Interviewer: The target is bacterial peptide methionine sulfoxide reductase MsrA: MIEKAYFASGCFWGTEYYFMQLPRIATQVGYMGGLTFAPTYREVCTGDTGHIETVEIVYDNEQLQYETLVKLFFETHNFSQIDGQGPDIGSQYVSVIFYTNEKQRDIATYYITLLQTKGYFVATQLRQAEEFWVAEDYHQTYYTKTGGTPYCHKYTKIF

The starting design is an 80-residue minibinder: QRPLSRRTRDLLAAYRAENDRAQRERKREGRRPYTPSQVLKAFLAFLSDRGYSEEQISEILAEGAEELFRLAFESFRAAQ

Here is the predicted structure of the unmutated complex.
């Protein structure tokens, strides 16, 4: 079955970079969780919309497990930071898992609990997915276009 | 070190001036300085406002990303 998953871990360029390395998935960067309709980057950038920089992942759940996505999410950012991600301070940069169904929620809860059992502080919010607003095309696949790498997203094996 | 085209060099120079003014204005207003993510992404808006197509923006970024990155972090450090 084709499924969608939504993750926020700071600047969505860095979030997308790691997810797009996985085989047989499609990614888009955008906005979710705020109060305004059809936001632009300039509006989200103010920090006043409540929207969070978010990556949409489209995948076949028979070929790639949601658990793989959740593990990669936690292994690629500082999920203990409350106020943003690295130098990017603001509500639009906070750590969030947006679940689309009960199974996604239960899996995310399992991994949050596992991290807590391992002694981590988990600042990640677990929220129900809302309308996903696709960001401007020039934001998509940024690091592929530029050849660079994220400044605050780094892979660290945890699981 | 790869040389930048005149177009990309001039655009980055113009953007640096605009960004420096924006950071000073932010400080006068007593607000938190623009983050690296904000500075980087505002360059894309700067190009879009000047009528560059998506393809042209991609070309400029592919060429100038390293210099843009330095600009963003110099701006961030100066505002600390």
């Amino acid at each position: 079955m084709i499924e969608k998953a939504y993750f926020a871990s700071g600047c969505f360029w860095g979030t997308e970079y790691y997810f797009m390395q996985l085989p047989r998935i499609a990614t888009q960067v955008g906005y979710m969780g705020g109060l305004t309709f059809a936001p632009t980057y300039r509006e989200v950038c103010t920090g006043d919309t409540g929207h969070i920089e978010t990556v949409e992942i489209v995948y076949d759940n028979e070929q790639l497990q949601y658990e793989t996505l959740v593990k990669l999410f936690f292994e690629t950012h500082n999920f203990s930071q409350i106020d943003g991600q690295g130098p990017d301070i603001g509500s639009q940069y906070v750590s969030v898992i947006f679940y689309t169904n009960e199974k996604q929620r239960d899996i995310a809860t399992y991994y949050i609990t596992l991290l807590q059992t391992k002694g981590y502080f988990v600042a990640t919010q677990l929220r129900q997915a809302e309308e996903f607003w696709v960001a401007e095309d020039y934001h998509q696949t940024y690091y592929t276009k530029t050849g660079g790498t994220p400044y605050c997203h780094k892979y660290t094996k945890i699981f | 070190q790869r040389p930048l085209s005149r177009r990309t060099r001039d655009l980055l120079a113009a953007y640096r001036a605009e960004n420096d003014r924006a950071q000073r204005e932010r400080k006068r207003e007593g607000r938190r300085p623009y983050t690296p993510s904000q500075v980087l992404k505002a360059f894309l808006a700067f190009l879009s406002d000047r009528g560059y197509s998506e393809e042209q923006i991609s070309e400029i970024l592919a060429e100038g990303a390293e210099e843009l990155f330095r600009l963003a972090f110099e701006s961030f450090r100066a505002a600390q």

Where does it sit?

Designer: Its second helix lies against target Cys11, Phe12 and Trp13, between the Pro87 to Ile89 loop and the helix bearing Tyr138. Its third helix reaches target Tyr142, Thr146 and Tyr151. All structures and binding outcomes here are computed predictions, not measurements.

Interviewer: How does the first trial, p.Leu44Phe + p.Glu54Tyr, fare?

Designer: Binder Leu44 rests against target Trp13 and Tyr138, while Glu54 lies beside target Asp137 and hydrogen-bonds to the Tyr138 backbone. The pair brings a large predicted loss. No reliable pose emerges; the rings may crowd the site, but neither can be blamed alone.

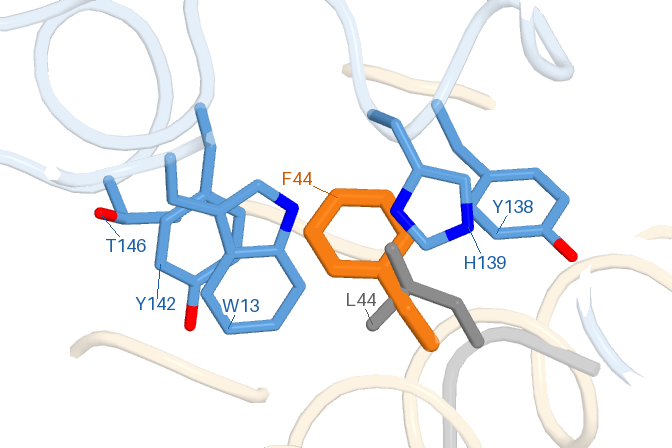
Binder p.Leu44Phe (old side chain gray, new orange) is shown with target Trp13, Tyr138 and Tyr142 in blue. Throughout, dashed lines are the polar contacts of just the one model drawn; the text counts only contacts that most of the models share.

Interviewer: What about p.Ser37Phe + p.Phe73Leu?

Designer: Binder Ser37 nestles among target Cys11, Asp88 and Tyr93, and Phe73 meets target Pro87 and Tyr151. Predicted affinity decreases sharply. The binder's placement becomes uncertain, perhaps because a ring cannot fit where serine does.

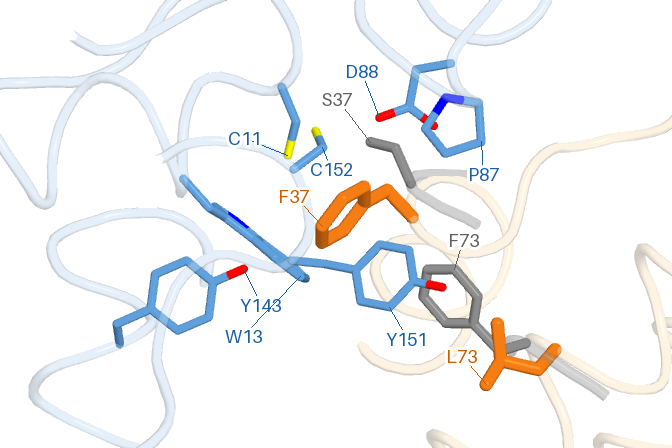
Binder p.Ser37Phe + p.Phe73Leu appears with target Cys11, Pro87, Asp88 and Tyr151.

Interviewer: And p.Thr35Leu + p.Ser37Met?

Designer: Both original residues touch and hydrogen-bond to target Asp88, Ser37 through its backbone. This variant is predicted to bind far worse. It has no dependable pose; trading small hydroxyl side chains for greasy ones probably suits that aspartate poorly.

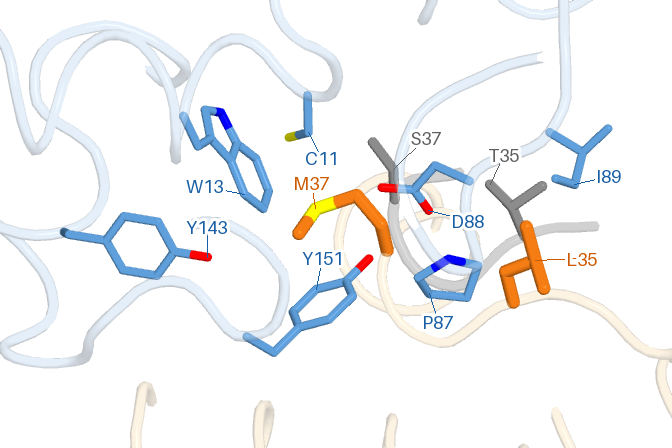
Binder p.Thr35Leu + p.Ser37Met is drawn with target Cys11, Asp88 and Ile89.

Interviewer: What does p.Lys41Leu + p.Glu54Asp do?

Designer: Binder Lys41 lies among target Phe12, Trp13, Tyr41 and His139 and forms a salt bridge with Glu53; binder Glu54 contacts target Asp137 and Tyr138. The modelled interface deteriorates greatly, leaving no settled pose. Losing the charge pair is a plausible cause, though untested alone.

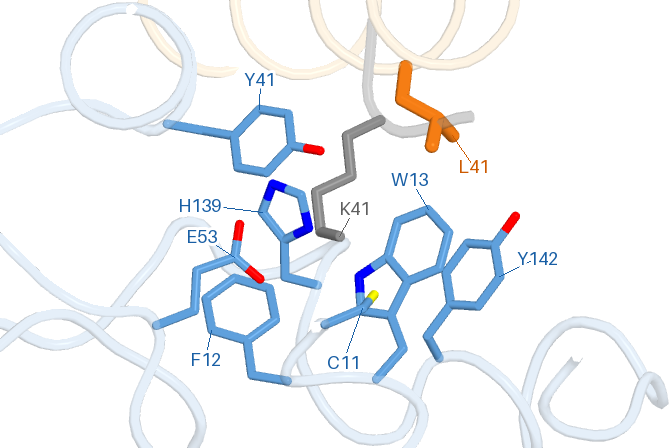
Binder p.Lys41Leu is shown among target Phe12, Trp13, Glu53 and His139.

Interviewer: How about p.Glu54Ser + p.Leu61Pro?

Designer: In the binder's third helix, Glu54 adjoins target Asp137 and Leu61 leans on target Tyr142. Together the replacements are predicted to be very harmful. There is no trustworthy pose, but proline lacks a backbone amide hydrogen and may break the helix.

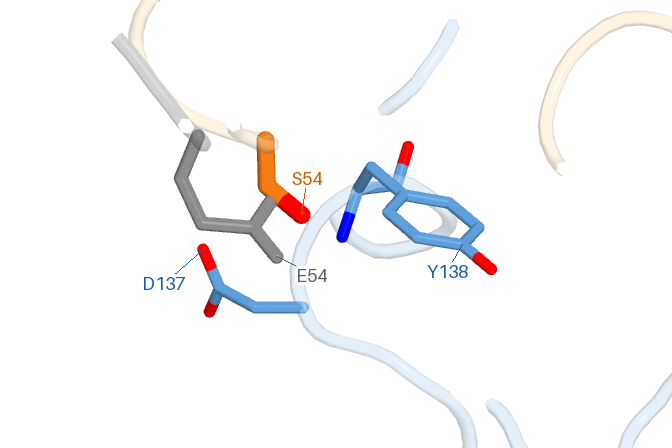
Binder p.Glu54Ser is overlaid on the incumbent's pose beside target Asp137 and Tyr138.

Interviewer: And p.Leu68Tyr alone?

Designer: Binder Leu68, in the same helix, only grazes target Tyr142. The predicted loss is large. No convincing pose remains, and so faint an original contact doesn't explain why.

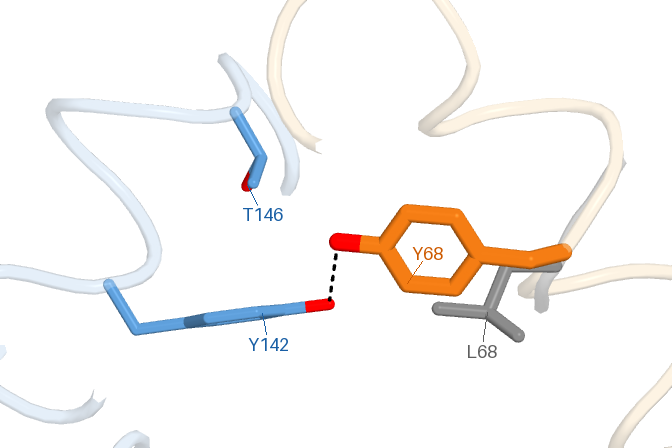
Binder p.Leu68Tyr appears with target Tyr142 and Thr146.

Interviewer: What happens with p.Lys41Asn + p.Leu44Thr?

Designer: Both original residues press against target Trp13, and the lysine pairs with target Glu53. Predicted affinity decreases steeply, so the starting design remains the incumbent. The pose is unresolved; shorter polar side chains presumably neither cover the aromatic surface nor reach the acid.

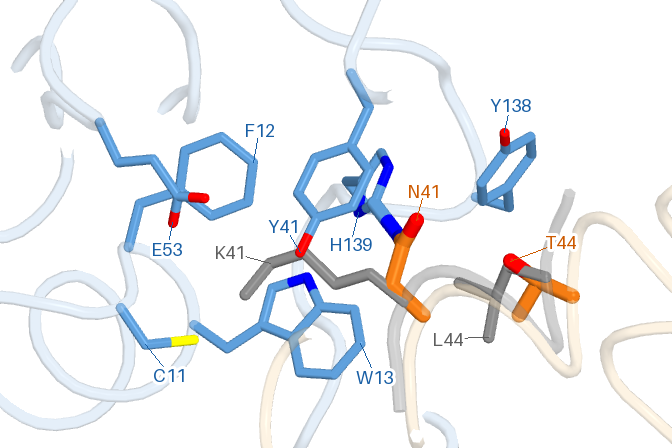
Binder p.Lys41Asn + p.Leu44Thr is drawn with target Trp13, Glu53 and Tyr138.

Interviewer: What about p.Leu40Gln?

Designer: Binder Leu40, in the second helix, touches target Trp13 and Tyr151. The replacement gives a large predicted gain and becomes the incumbent. Gln40 keeps only the Trp13 contact, and binder Ser37 gains a hydrogen bond to target Tyr93. A polar side chain may let this end of the helix settle better.

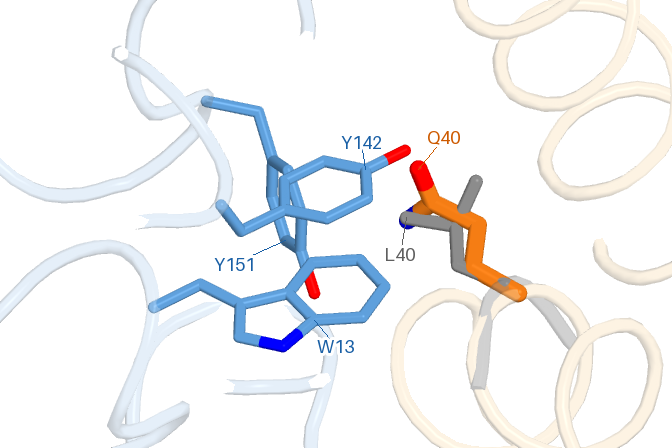
Binder p.Leu40Gln is shown with target Trp13, Tyr142 and Tyr151.

Interviewer: How does p.Ala65Thr compare?

Designer: Binder Ala65, in the third helix, sits against target Thr146. The variant is predicted to bind far worse than the incumbent. Threonine keeps that contact, but binder Leu61 loses target Tyr142. Its branched side chain may strain or displace the helix.

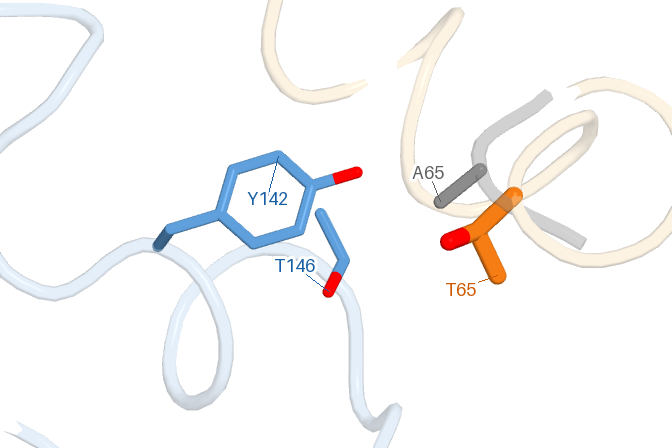
Binder p.Ala65Thr appears beside target Tyr142 and Thr146.

Interviewer: And p.Ile57Met + p.Phe73Tyr?

Designer: Binder Ile57 meets target Tyr138, and Phe73 covers target Pro87 and Tyr151. The modelled interface deteriorates, so the incumbent stays. Met57 keeps its partner, but Tyr73 merely brushes Pro87. Binder Ser37 loses its packing against target Asp88 and hydrogen bond to Tyr93, while target Tyr142 trades binder Leu61 for Leu44. The added hydroxyl may fit poorly, though methionine could contribute.

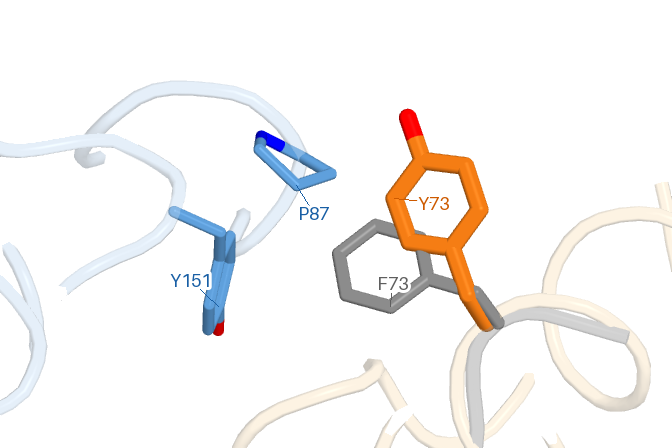
Binder p.Phe73Tyr is drawn with target Pro87 and Tyr151.

Interviewer: What comes of p.Ala42Asn + p.Glu54Ser?

Designer: Binder Ala42 hardly reaches target Tyr41, while Glu54 holds its negative charge near target Asp137. Predicted affinity increases, and both replacements carry forward. Asn42 skims target Tyr41 and Cys45, Ser54 touches target Asp137, and binder Gln38 picks up target Tyr93. Relief of charge repulsion is a likely reason, but this trial cannot separate the two.

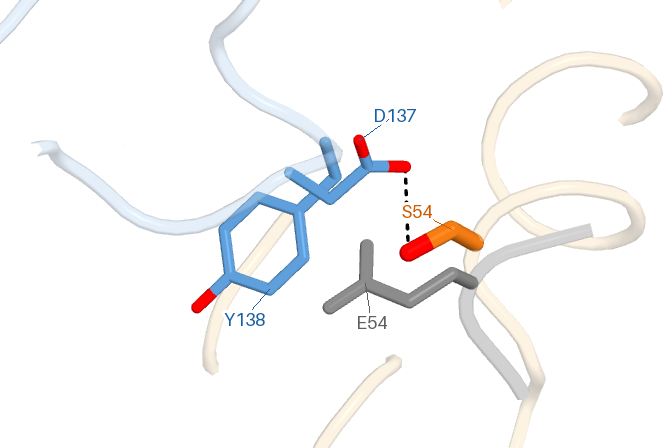
Binder p.Glu54Ser is shown beside target Asp137 and Tyr138.

Interviewer: What does p.Arg32Ala do?

Designer: Arg32, in a binder loop, lies against target Ile89. Trimming it is predicted to be harmful, so arginine stays. Alanine has no stable partner, and binder Ser37 and Gln38 stop packing against target Tyr93, although Ser37 adds hydrogen bonds to target Asp88 and Tyr151. The long side chain probably steadies the loop.

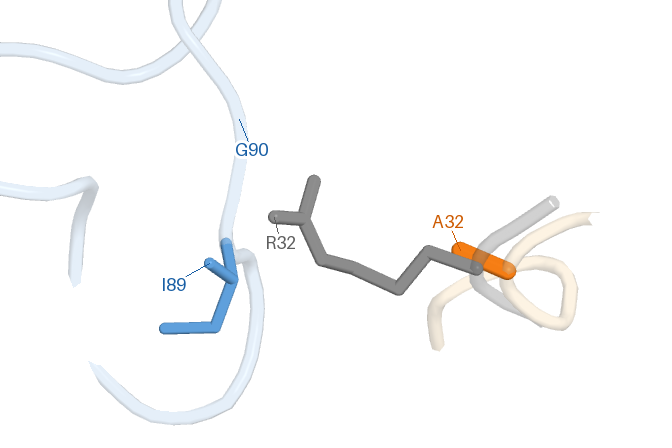
Binder p.Arg32Ala appears with target Ile89 and Gly90.

Interviewer: How about p.Ser48Glu + p.Leu61Ala?

Designer: Binder Ser48 touches target Tyr138, and Leu61 touches target Tyr142. The pair is predicted to bind better and joins the incumbent. Glu48 lies against Tyr138 and hydrogen-bonds to it, despite nearby target Glu136. Ala61 makes little contact, binder Ala62 gains target Thr146, and binder Ser54 leaves target Asp137. The new bond, a closer approach of the third helix, or both may be responsible.

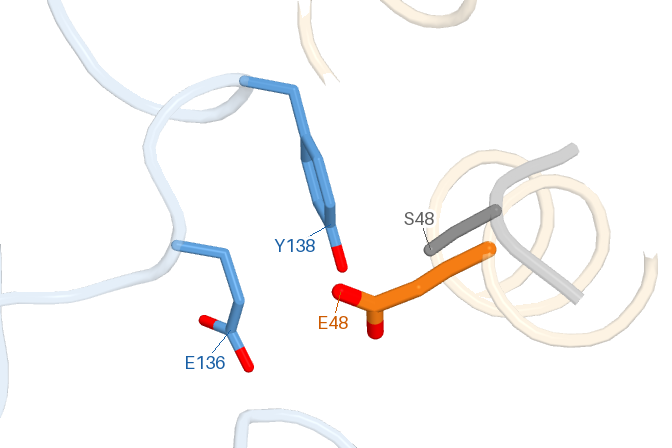
Binder p.Ser48Glu is drawn with target Glu136 and Tyr138.

Interviewer: And p.Asp49Glu + p.Ala62Tyr?

Designer: Binder Asp49 forms a salt bridge with target Arg42, and Ala62 meets target Thr146. Predicted affinity is essentially unchanged, and the incumbent stands. Both contacts persist, binder Glu18 and Asn42 also engage Arg42, and binder Arg2 bonds to the Thr146 backbone. These additions bring no evident benefit; both positions seem to have room to spare.

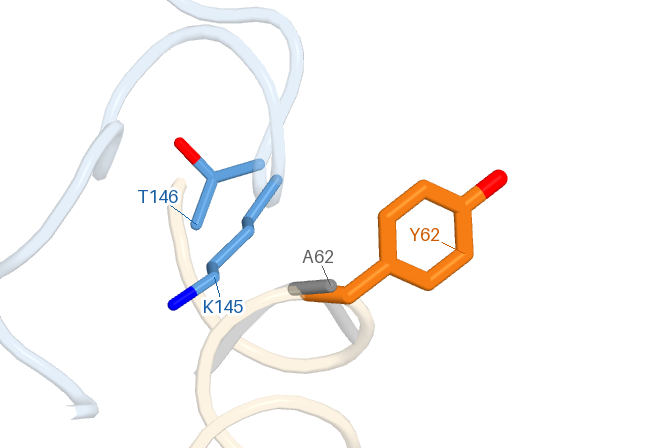
Binder p.Ala62Tyr is shown with target Lys145 and Thr146.

Interviewer: What about p.Thr35Ser?

Designer: Binder Thr35 hydrogen-bonds to target Asp88 and touches both it and Ile89. The replacement is predicted to be harmless, without a gain, and isn't kept. Serine retains the bond but loses Ile89. Binder Ser37 stops packing against Asp88, while binder Arg31 pairs with target Asp48. The hydroxyl seems to matter more than the methyl.

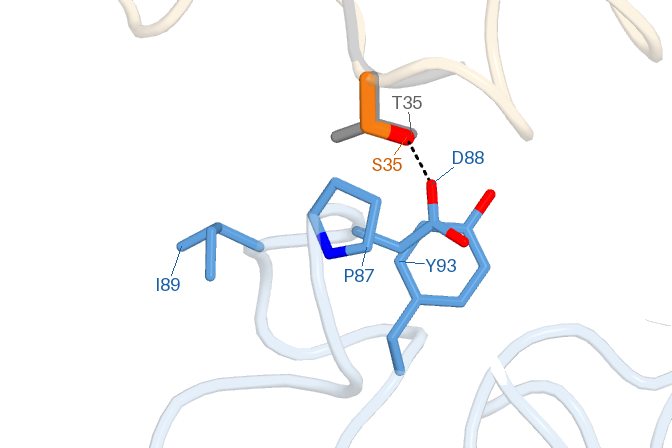
Binder p.Thr35Ser appears with target Pro87, Asp88 and Ile89.

Interviewer: How does p.Leu44Trp + p.Ser54Ile fare?

Designer: Binder Leu44 now contacts target Trp13, Tyr138 and Tyr142, and Ser54 hydrogen-bonds to the Tyr138 backbone. The result is a large predicted loss. Tryptophan keeps the same partners, isoleucine loses the bond and scarcely reaches target Asp137, and binder Ala62 leaves target Thr146. Extra bulk or the missing bond could explain it.

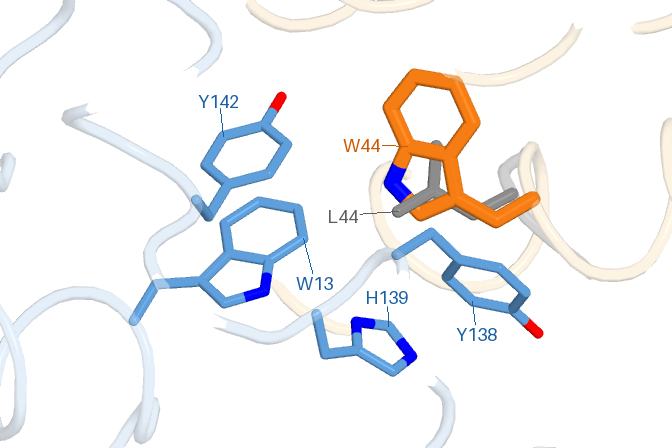
Binder p.Leu44Trp is drawn among target Trp13, Tyr138 and Tyr142.

Interviewer: Which design ranks highest overall?

Designer: The one carrying p.Leu40Gln + p.Ala42Asn + p.Ser48Glu + p.Glu54Ser + p.Leu61Ala, predicted to bind far better than the start: QRPLSRRTRDLLAAYRAENDRAQRERKREGRRPYTPSQVQKNFLAFLEDRGYSSEQISEIAAEGAEELFRLAFESFRAAQ

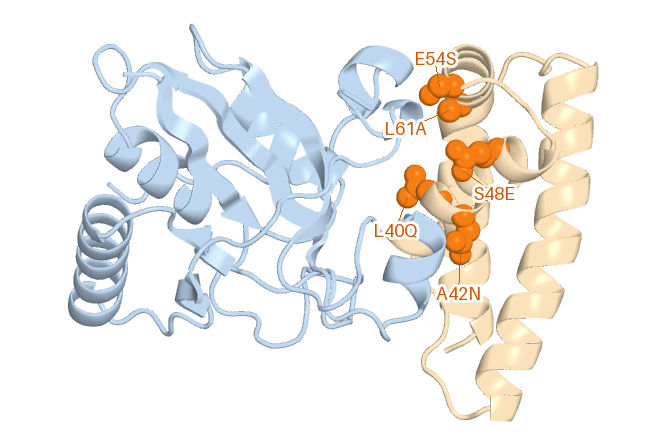
The final complex shows the target in pale blue, the binder in pale orange and side chains differing from the start as orange spheres.

Interviewer: What does this target want from a binder?

Designer: The predictions favor Lys41 reaching past the target's aromatic rings to Glu53, with Leu44 and polar Gln40 against target Trp13. Gln40 is the only gain traced to a single replacement. Around target Asp88, they favor a hydroxyl at binder position 35 and small Ser37, with long Arg32 on target Ile89 and Phe73 on target Pro87 and Tyr151.

Near target Tyr138 they favor binder Glu48 and small, neutral Ser54, though these arrive with Ala61 and Asn42 respectively. Either acid at binder position 49 suits target Arg42.

In the binder, they argue against alanine at 32, threonine at 65 and tyrosine at 68. Less certainly, because the evidence comes from paired replacements, they disfavor bulk at 37, 44 or 54, an uncharged residue at 41, and proline within the third helix.